# Mutating an antibody Fv against a bacterial cupin barrel protein

The starting design was an antibody Fv set against several strands and the adjoining loops of its target, a bacterial Cupin 2 conserved barrel domain-containing protein. All structures and binding effects described here were computed, and none was measured.

Target sequence: MAIIRIYTGPDGKSHFQDVEPKLEPRGDQSESAELIPGSGIVIRRFEPKRTNPWHHAPGRYAVFTLSGAVDIEIGDGTVRRLGSGDILIAEDLTGQGHATREVGPESRVSIFVPLP

Starting design: VH: QITLKESGPTLVKPTQTLTLTCSFSGFSLTDGNVGVGWIRQPPGKALEWLALIRGDDITNHTTSLKTRLTISKDTSKNQVVLTMTNMDPVDTATYYCARSKREGSAGPWDYGIWGQGTTVTVSS VL: ELVLTQPPSVSAAPGQKVTISCSGSSSNTGFLGVSWYQQLPGTAPKLLIYDDDDRASGIPDRFSGSKSGTSATLGITGLQTGDEADYYCGTRPAGTRNYVFGGGTELTVL

Predicted starting complex, target first:
């Protein structure tokens, strides 16, 4: 499982950051991080090889990929893959943004959660 | 019709710098989904990818040779130039340039159109 | 760093089918799309297949590509003596900006 944040740097370009959740013991043989409020969920399914041209995030989102995978390119040509079990925190709200391509052969299914 | 042709020295001494030029026609190197790459092939051995320059000036180099390689373009001449420093006899190979393309950003690159190659021998 | 492994050689009789495999050596073996190249003796490589299963312009449908998990396969049916060549897979490994070729496969038509 990877948690990857994408954000706009001072150069006007998107950058990737690996994120580690701060998990605390709950006393019931589990651990949890702090609540992150979200306004709901949207389930999306994407066709293999579908592309989304350069765009920035329209708002802050958490994206949870359940199946399939997506490749994300940022302005320096770096590409990261998010597959099943990976989480994207989309915060590149300005600038050049990023582009995506669905990997395939299976359709990607992801849950999109708007964040405050 | 798209064509590419490699030019440069065929013999280089060890430690010298190799400069190869790819002259192309039939396409513009201005779009981020089009590029020109360099691939070499030592005699009797496998293809080895070296570098790519994209129309939007983003460059990539094979990790093992990154400090030795520079790739650039000259749009006024429709040329891409590869420079490789500190040549060694193991760098003896046929060097190809090829037009690379992808359907869209984040997409995979392919090398669909190749030059004929130029053979470079590194010998004392 | 990803290494693409191909069998060093394969052979089959004219009219038969052959498959050539291409597999990644690392845990980061997701591919950004696999291409296949034919290199006839003394010539530059020629693109056969791109994006896993799309044929390049002018390539007959007896050449096919597929990908499953960490592995890709080139299929050639109706083998002809003119198919004797070296065959390479190529891809950009996930999480990298680099391209990589496989070690190549020498096809002999007996």
């Amino acid at each position: 499982m990877a948690i990857i944040r994408i954000y706009t740097g001072p150069d006007g370009k998107s950058h990737f950051q690996d994120v580690e959740p701060k998990l605390e013991p709950r006393g019931d043989q589990s651990e949890s991080a702090e609540l992150i409020p979200g306004s709901g969920i949207v389930i999306r399914r994407f066709e293999p090889k579908r592309t989304n041209p350069w765009h920035h995030a329209p708002g802050r989102y958490a994206v949870f990929t359940l199946s399939g995978a997506v490749d994300i390119e940022i302005g320096d040509g770096t590409v990261r893959r998010l597959g099943s079990g990976d989480i994207l925190i989309a915060e590149d709200l300005t600038g050049q943004g990023h582009a995506t391509r669905e990997v395939g052969p299976e359709s990607r299914v992801s849950i999109f959660v708007p964040l405050p | 019709q798209i064509t590419l042709k490699e030019s440069g020295p065929t013999l280089v001494k060890p430690t010298q710098t190799l400069t190869l030029t790819c002259s192309f026609s039939g396409f513009s190197l201005t779009d981020g989904n089009v590029g020109v790459g360099w691939i070499r092939q030592p005699p009797g051995k496998a293809l080895e990818w070296l570098a790519l320059i994209r129309g939007d000036d983003i460059t990539n180099h094979t990790t093992s040779l990154k400090t030795r390689l520079t790739i650039s373009k000259d749009t006024s001449k429709n040329q891409v130039v590869l420079t490789m420093t500190n040549m060694d006899p193991v760098d003896t190979a046929t060097y190809y340039c090829a037009r690379s393309k992808r359907e869209g950003s984040a997409g995979p690159w392919d090398y669909g159109i190749w030059g004929q190659g130029t053979t470079v021998t590194v010998s004392s | 760093e990803l290494v693409l492994t191909q069998p060093p050689s394969v052979s089959a009789a004219p009219g038969q089918k052959v498959t050539i495999s291409c597999s990644g050596s690392s845990s980061n073996t997701g591919f950004l799309g696999v291409s296949w190249y034919q290199q006839l003796p003394g010539t530059a490589p020629k693109l056969l297949i791109y994006d896993d299963d799309d044929r390049a312009s002018g390539i007959p449908d007896r050449f096919s590509g597929s990908k499953s998990g960490t592995s890709a396969t080139l299929g050639i049916t109706g083998l002809q003596t003119g198919d004797e060549a070296d065959y390479y897979c190529g891809t950009r490994p996930a999480g990298t900006r680099n391209y990589v070729f496989g070690g190549g496969t020498e096809l002999t038509v007996l």

Residues are numbered sequentially along each chain, without an antibody numbering scheme. In the starting model, heavy R54 and R102 both formed salt bridges with target E73, and heavy A106 reached the same residue through a backbone hydrogen bond. CDR-H3 also rested against target W54, T100 and R101. Light D51, D53 and D54 gathered around target K49, while CDR-L3 ran along the target from D76 to R81.

## Light R97S

Light R97S left predicted binding about the same, and the starting design remained the working design. In CDR-L3, the arginine had hydrogen-bonded to the backbone of target D76 and lain against target G77 and T78. Serine gave up those contacts but bonded to the backbone of target G77, which may have made up the difference.

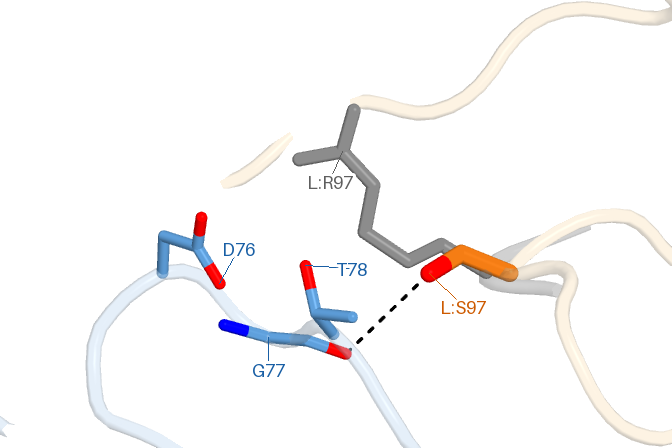
Light R97S beside target D76, G77 and T78, with the old side chain in gray, the new one in orange and target residues in blue. In every panel, a dashed line is a polar contact in that particular model; only those that persist from model to model count as bonds in the text.

## Light T96G

With light T96G, the prediction was essentially unchanged, and the mutation was not kept. Threonine and glycine alike only grazed target V79 from this CDR-L3 position, so the side chain seemed to contribute little. Elsewhere, heavy I58 lost its contact with target G77 at no evident cost.

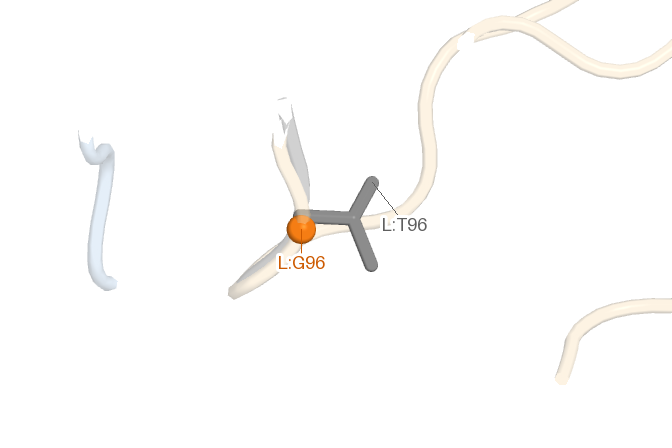
Light T96G, with no target residue near enough to be drawn.

## Heavy I58R

Heavy I58R came out behind the working design in the prediction. The CDR-H2 isoleucine had rested against target D76 and G77. An arginine might seem a natural partner for the aspartate, but the mutant could not be placed reliably, so there was no evidence of a salt bridge. Losing a compact packing group was one possible cause.

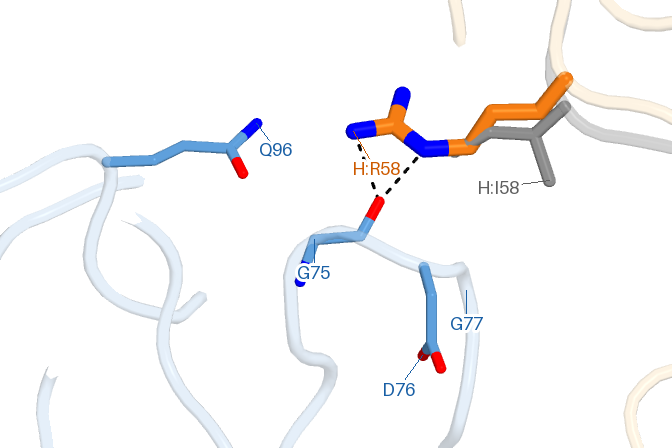
Heavy I58R with target G75, D76, G77 and Q96.

## Heavy R102H/light D54Y

Predicted binding was far weaker for heavy R102H/light D54Y. Both original residues had made salt bridges, heavy R102 in CDR-H3 with target E73 and light D54 in CDR-L2 with target K49. Histidine is mostly uncharged at neutral pH and tyrosine is neutral, so both charge pairs were probably lost. The model gave no dependable arrangement of the complex, and this mutant alone could not apportion the loss.

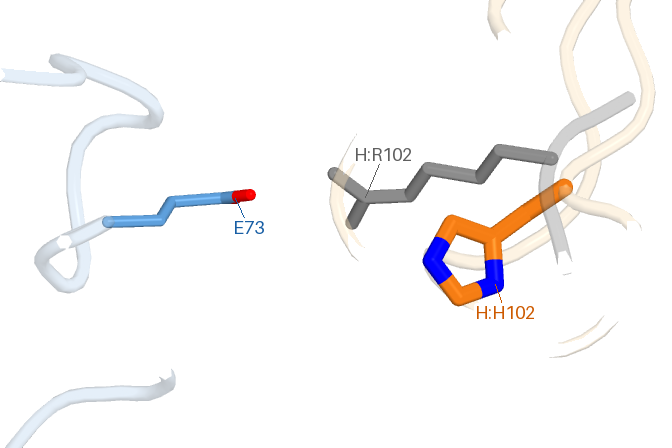
Heavy R102H near target E73, with the mutant laid onto the earlier design's pose.

## Heavy R102N/S105I

Heavy R102N/S105I fell far behind in the prediction. In the working design, heavy R102 paired with target E73, while heavy S105 touched target W54 and hydrogen-bonded to it. Asparagine lacks the charge and reach of arginine, and isoleucine has no hydroxyl. Either CDR-H3 change could have mattered, and the mutant's placement was too uncertain to show what happened.

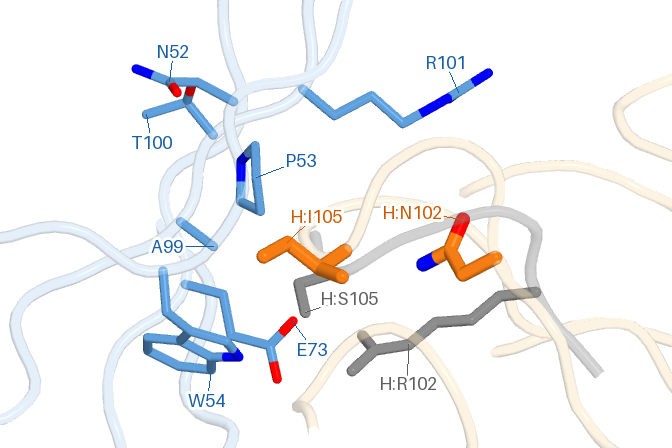
Heavy R102N/S105I among target residues including W54, E73, A99 and R101.

## Heavy R102L

On its own, heavy R102L made predicted binding far weaker. Leucine kept some hydrocarbon bulk but could not form the salt bridge with target E73, and no trustworthy pose emerged. This single mutation tied a large loss directly to the position, most plausibly because the target glutamate needed a positive partner there.

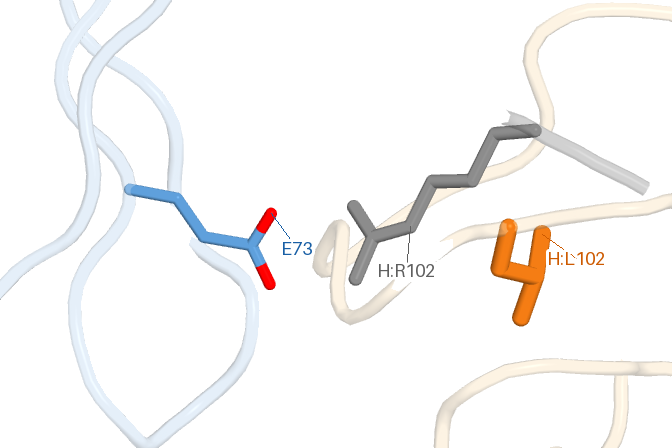
Heavy R102L and target E73, with the mutant superimposed on the earlier design's pose.

## Light R97L

Light R97L came out level with the working design in the prediction and was not carried forward. Leucine stayed against target G77 but lost the arginine's contact with target T78 and its hydrogen bond to the backbone of target D76. Together with the serine mutant, this suggested that the position did not require a positive charge.

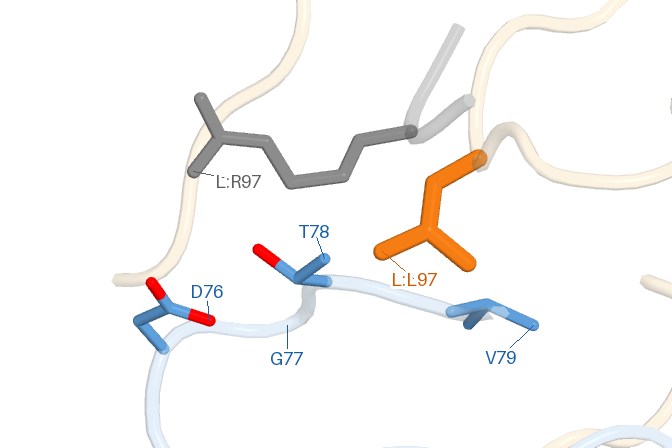
Light R97L alongside target D76, G77, T78 and V79.

## Heavy A106P

Predicted binding was weaker with heavy A106P. The CDR-H3 alanine had fitted against target T100 and R101 while its backbone hydrogen-bonded to target E73. Proline has no backbone amide hydrogen to donate and restricts the shape of a loop, so it may have broken that bond or disturbed the fit. There was no reliable model of the mutant complex to confirm either.

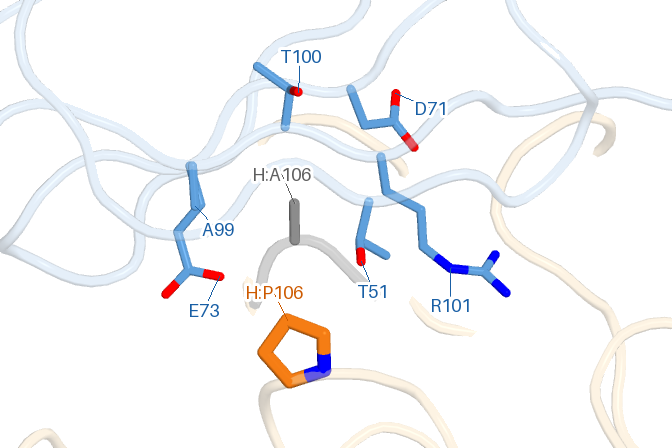
Heavy A106P laid onto the earlier design's pose, with target residues including E73, T100 and R101.

## Heavy S105P/light A94S

Heavy S105P/light A94S came out far ahead in the prediction and became the working design. Heavy P105 gave up the serine's hydrogen bond to target W54, but stayed against that residue and also reached target A99. In CDR-L3, light A94 had simply touched target R81, whereas serine hydrogen-bonded to its backbone. Proline rings often sit well against tryptophan, and a small hydroxyl can satisfy an exposed backbone group, so either mutation or both could have supplied the gain.

Other contacts shifted too. Light R92 gained a hydrogen bond to the backbone of target G77, and light R97 settled against target D76. Light D51 lost its packing and backbone hydrogen bond with target K49, and light K67, in the framework, came close to the similarly charged target R81.

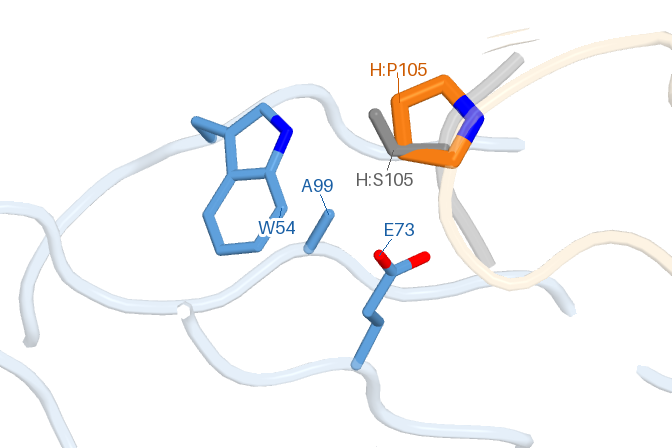
Heavy S105P with target W54, E73 and A99.

## Light D51E/G95Y

Light D51E/G95Y had weaker predicted binding than the new working design. In CDR-L2, light D51 had formed salt bridges with both target K49 and R101. The longer glutamate kept only the bridge to target R101, meeting target K49 through packing and a backbone hydrogen bond instead.

In CDR-L3, tyrosine preserved the glycine's backbone bond with target V79 and added packing and a hydrogen bond with target R80, while light R97 stopped packing against target D76. The lost charge pair may have outweighed the additions, although neither mutation was tested alone.

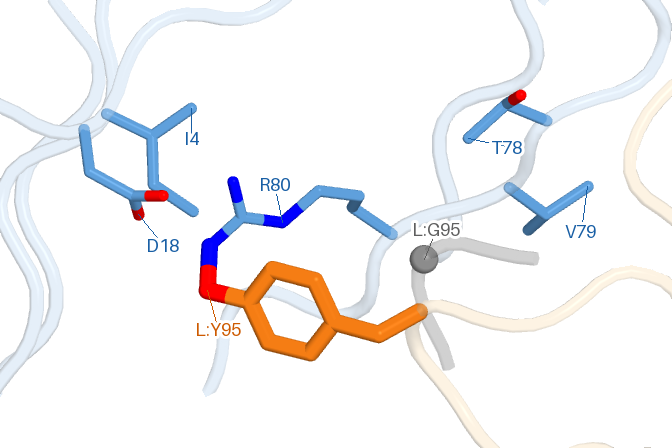
Light G95Y with target I4, D18, T78, V79 and R80.

## Light R97G

The light R97G mutant finished behind in the prediction. Arginine had covered target D76, G77 and T78 and bonded to the D76 backbone, whereas glycine scarcely reached target G77. A contact gained between light L32 and target D71 did not compensate. Since serine and leucine had been tolerated in the starting design, the position seemed to benefit from having some side chain, either to touch the target or to limit loop flexibility.

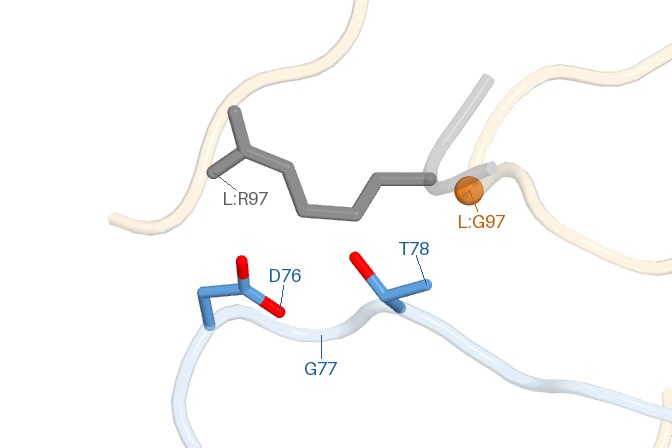
Light R97G next to target D76, G77 and T78.

## Light T96K

Predicted binding grew stronger with light T96K, which was added to the working design. By this stage the threonine made a backbone-to-backbone hydrogen bond with target V79. Lysine only brushed target T78 and V79, and light R92 lost its packing against target V79 as well. These contacts did not explain the gain.

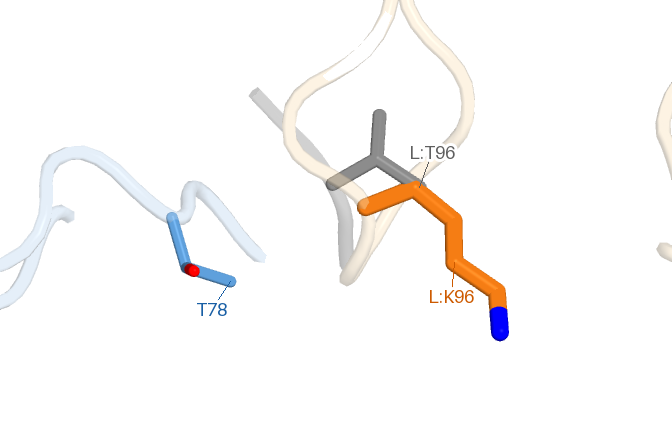
Light T96K near target T78.

## Heavy G107T/light G95S

Heavy G107T/light G95S trailed the working design in the prediction. In CDR-H3, threonine turned a marginal contact with target R101 into packing. Light S95, however, lost the glycine's backbone hydrogen bond with target V79. The bond from light S94 to target R81 and the salt bridge from light D54 to target K49 also disappeared.

In exchange, heavy P105 met target A99, light L32 met target D71, light D51 regained its backbone bond to target K49, and light K67 moved away from target R81. A looser fit of CDR-L3 along the target strand was a plausible cause, but the effects of the two mutations could not be separated.

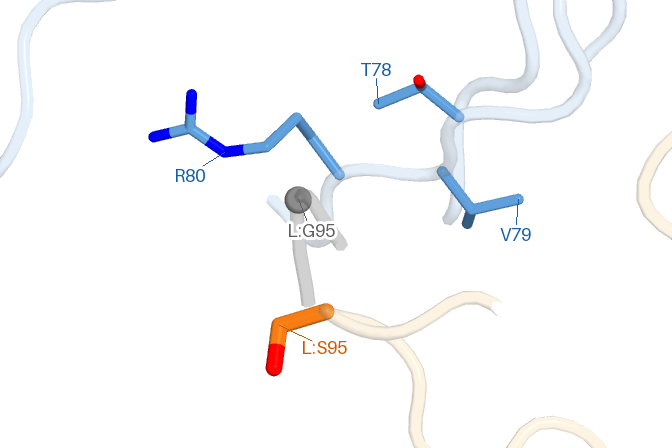
Light G95S beside target T78, V79 and R80.

## Light G33W

Light G33W came out ahead in the prediction and was carried forward. The CDR-L1 glycine had made only glancing contact with target R81. Tryptophan lay against target V79 and hydrogen-bonded to target D71. Its indole offers both a broad nonpolar face and an NH donor, which probably suited a patch where a valine sat beside an aspartate.

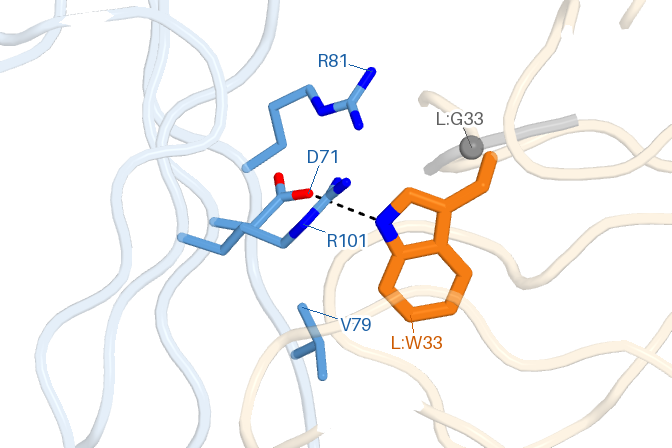
Light G33W with target D71, V79, R81 and R101.

## Light D54E/G95N

For light D54E/G95N, predicted binding was weaker. Glutamate retained the salt bridge with target K49, and asparagine retained the backbone bond with target V79 while adding contact with target R80, so the contacts offered no clear reason. Tyrosine, serine and asparagine at light position 95 had each appeared in a mutant that fell behind. That hinted at a preference for glycine's backbone freedom, although each had come with a second mutation.

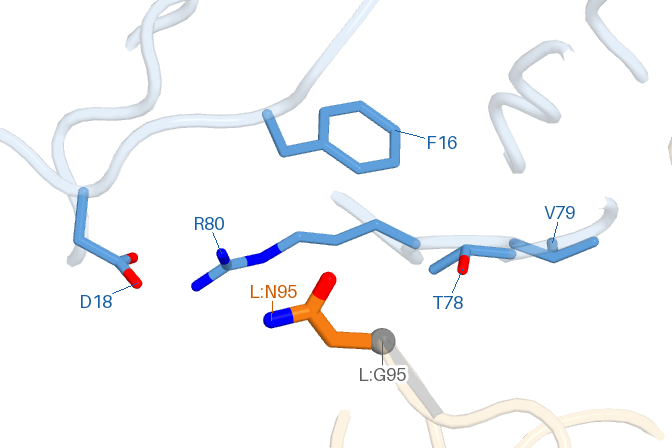
Light G95N with target F16, D18, T78, V79 and R80.

## Light R92Y

Light R92Y made no appreciable difference to predicted binding, and the arginine stayed. It had hydrogen-bonded from CDR-L3 to the backbone of target G77, while tyrosine found no consistent contact with the target. That bond therefore appeared dispensable in this design.

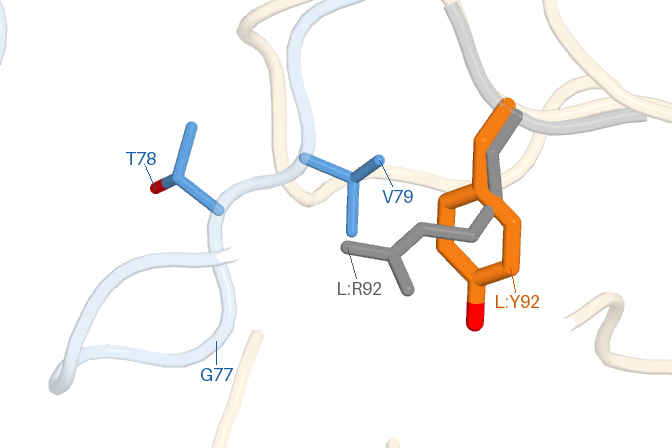
Light R92Y with target G77, T78 and V79.

## Heavy R102H

Heavy R102H landed far behind the working design in the prediction. Where arginine had formed a salt bridge with target E73, the shorter, largely neutral histidine hardly reached it. This agreed with the leucine mutant and both double mutants at this position, and pointed to a need for arginine's charge, its length or both.

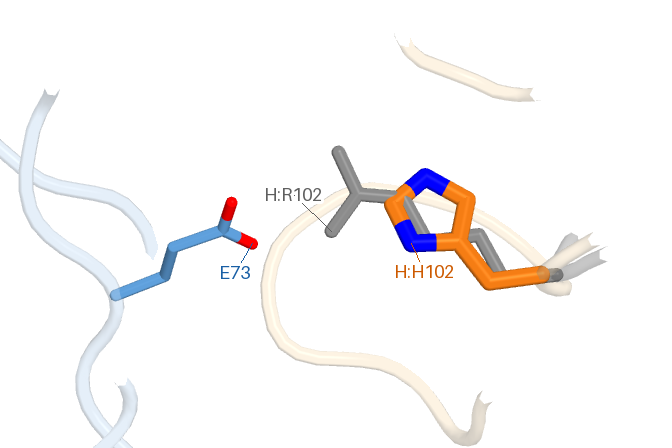
Heavy R102H beside target E73.

## The final design

The best design overall carried heavy S105P and light G33W/A94S/T96K. Its predicted binding was far stronger than that of the starting design, and its interface was modelled with confidence.

Final design: VH: QITLKESGPTLVKPTQTLTLTCSFSGFSLTDGNVGVGWIRQPPGKALEWLALIRGDDITNHTTSLKTRLTISKDTSKNQVVLTMTNMDPVDTATYYCARSKREGPAGPWDYGIWGQGTTVTVSS VL: ELVLTQPPSVSAAPGQKVTISCSGSSSNTGFLWVSWYQQLPGTAPKLLIYDDDDRASGIPDRFSGSKSGTSATLGITGLQTGDEADYYCGTRPSGKRNYVFGGGTELTVL

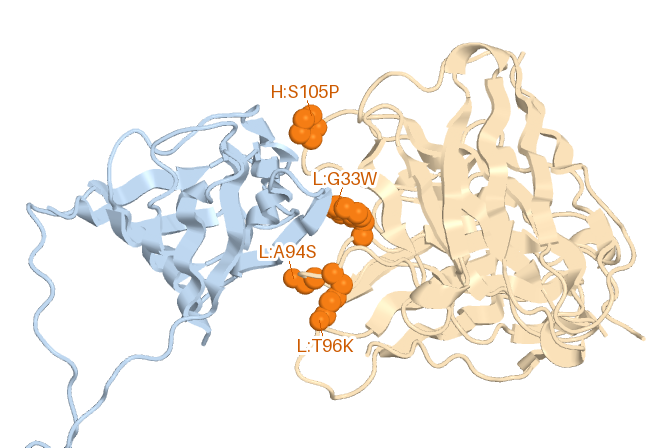
The whole final complex, with the target in pale blue, the binder in pale orange and the side chains that differ from the start as orange spheres.

## What the predictions favored for this target

The clearest preference was for a long, positive side chain facing target E73. Heavy R102 filled that role alongside heavy R54, which was never mutated. Nearby, the predictions favored alanine over proline at heavy position 106, where the backbone bonded to target E73, and isoleucine over arginine at heavy position 58, against target D76.

On the light chain, D51 and D54 supplied negative charge for target K49, with light D51 also bridging to target R101. Mutants with glutamate at either position fell behind, though only double mutants tested this. Tryptophan at light position 33 was favored, combining packing against target V79 with a hydrogen bond to target D71.

Along the target stretch from D76 to R81, the favored CDR-L3 bonded to exposed backbone through light S94, G95 and R97. Light S94 came with heavy P105, which lay against target W54, and their large predicted gain belonged to the pair. Lysine was preferred at light position 96 for no visible reason, while light positions 92 and 97 tolerated some variation.

The predictions argued most strongly against replacing heavy R102. They also disfavored removing the side chain at light position 97 and, less certainly, adding one at light position 95. Extra contacts with target R80 or R101 were not enough to put a mutant ahead.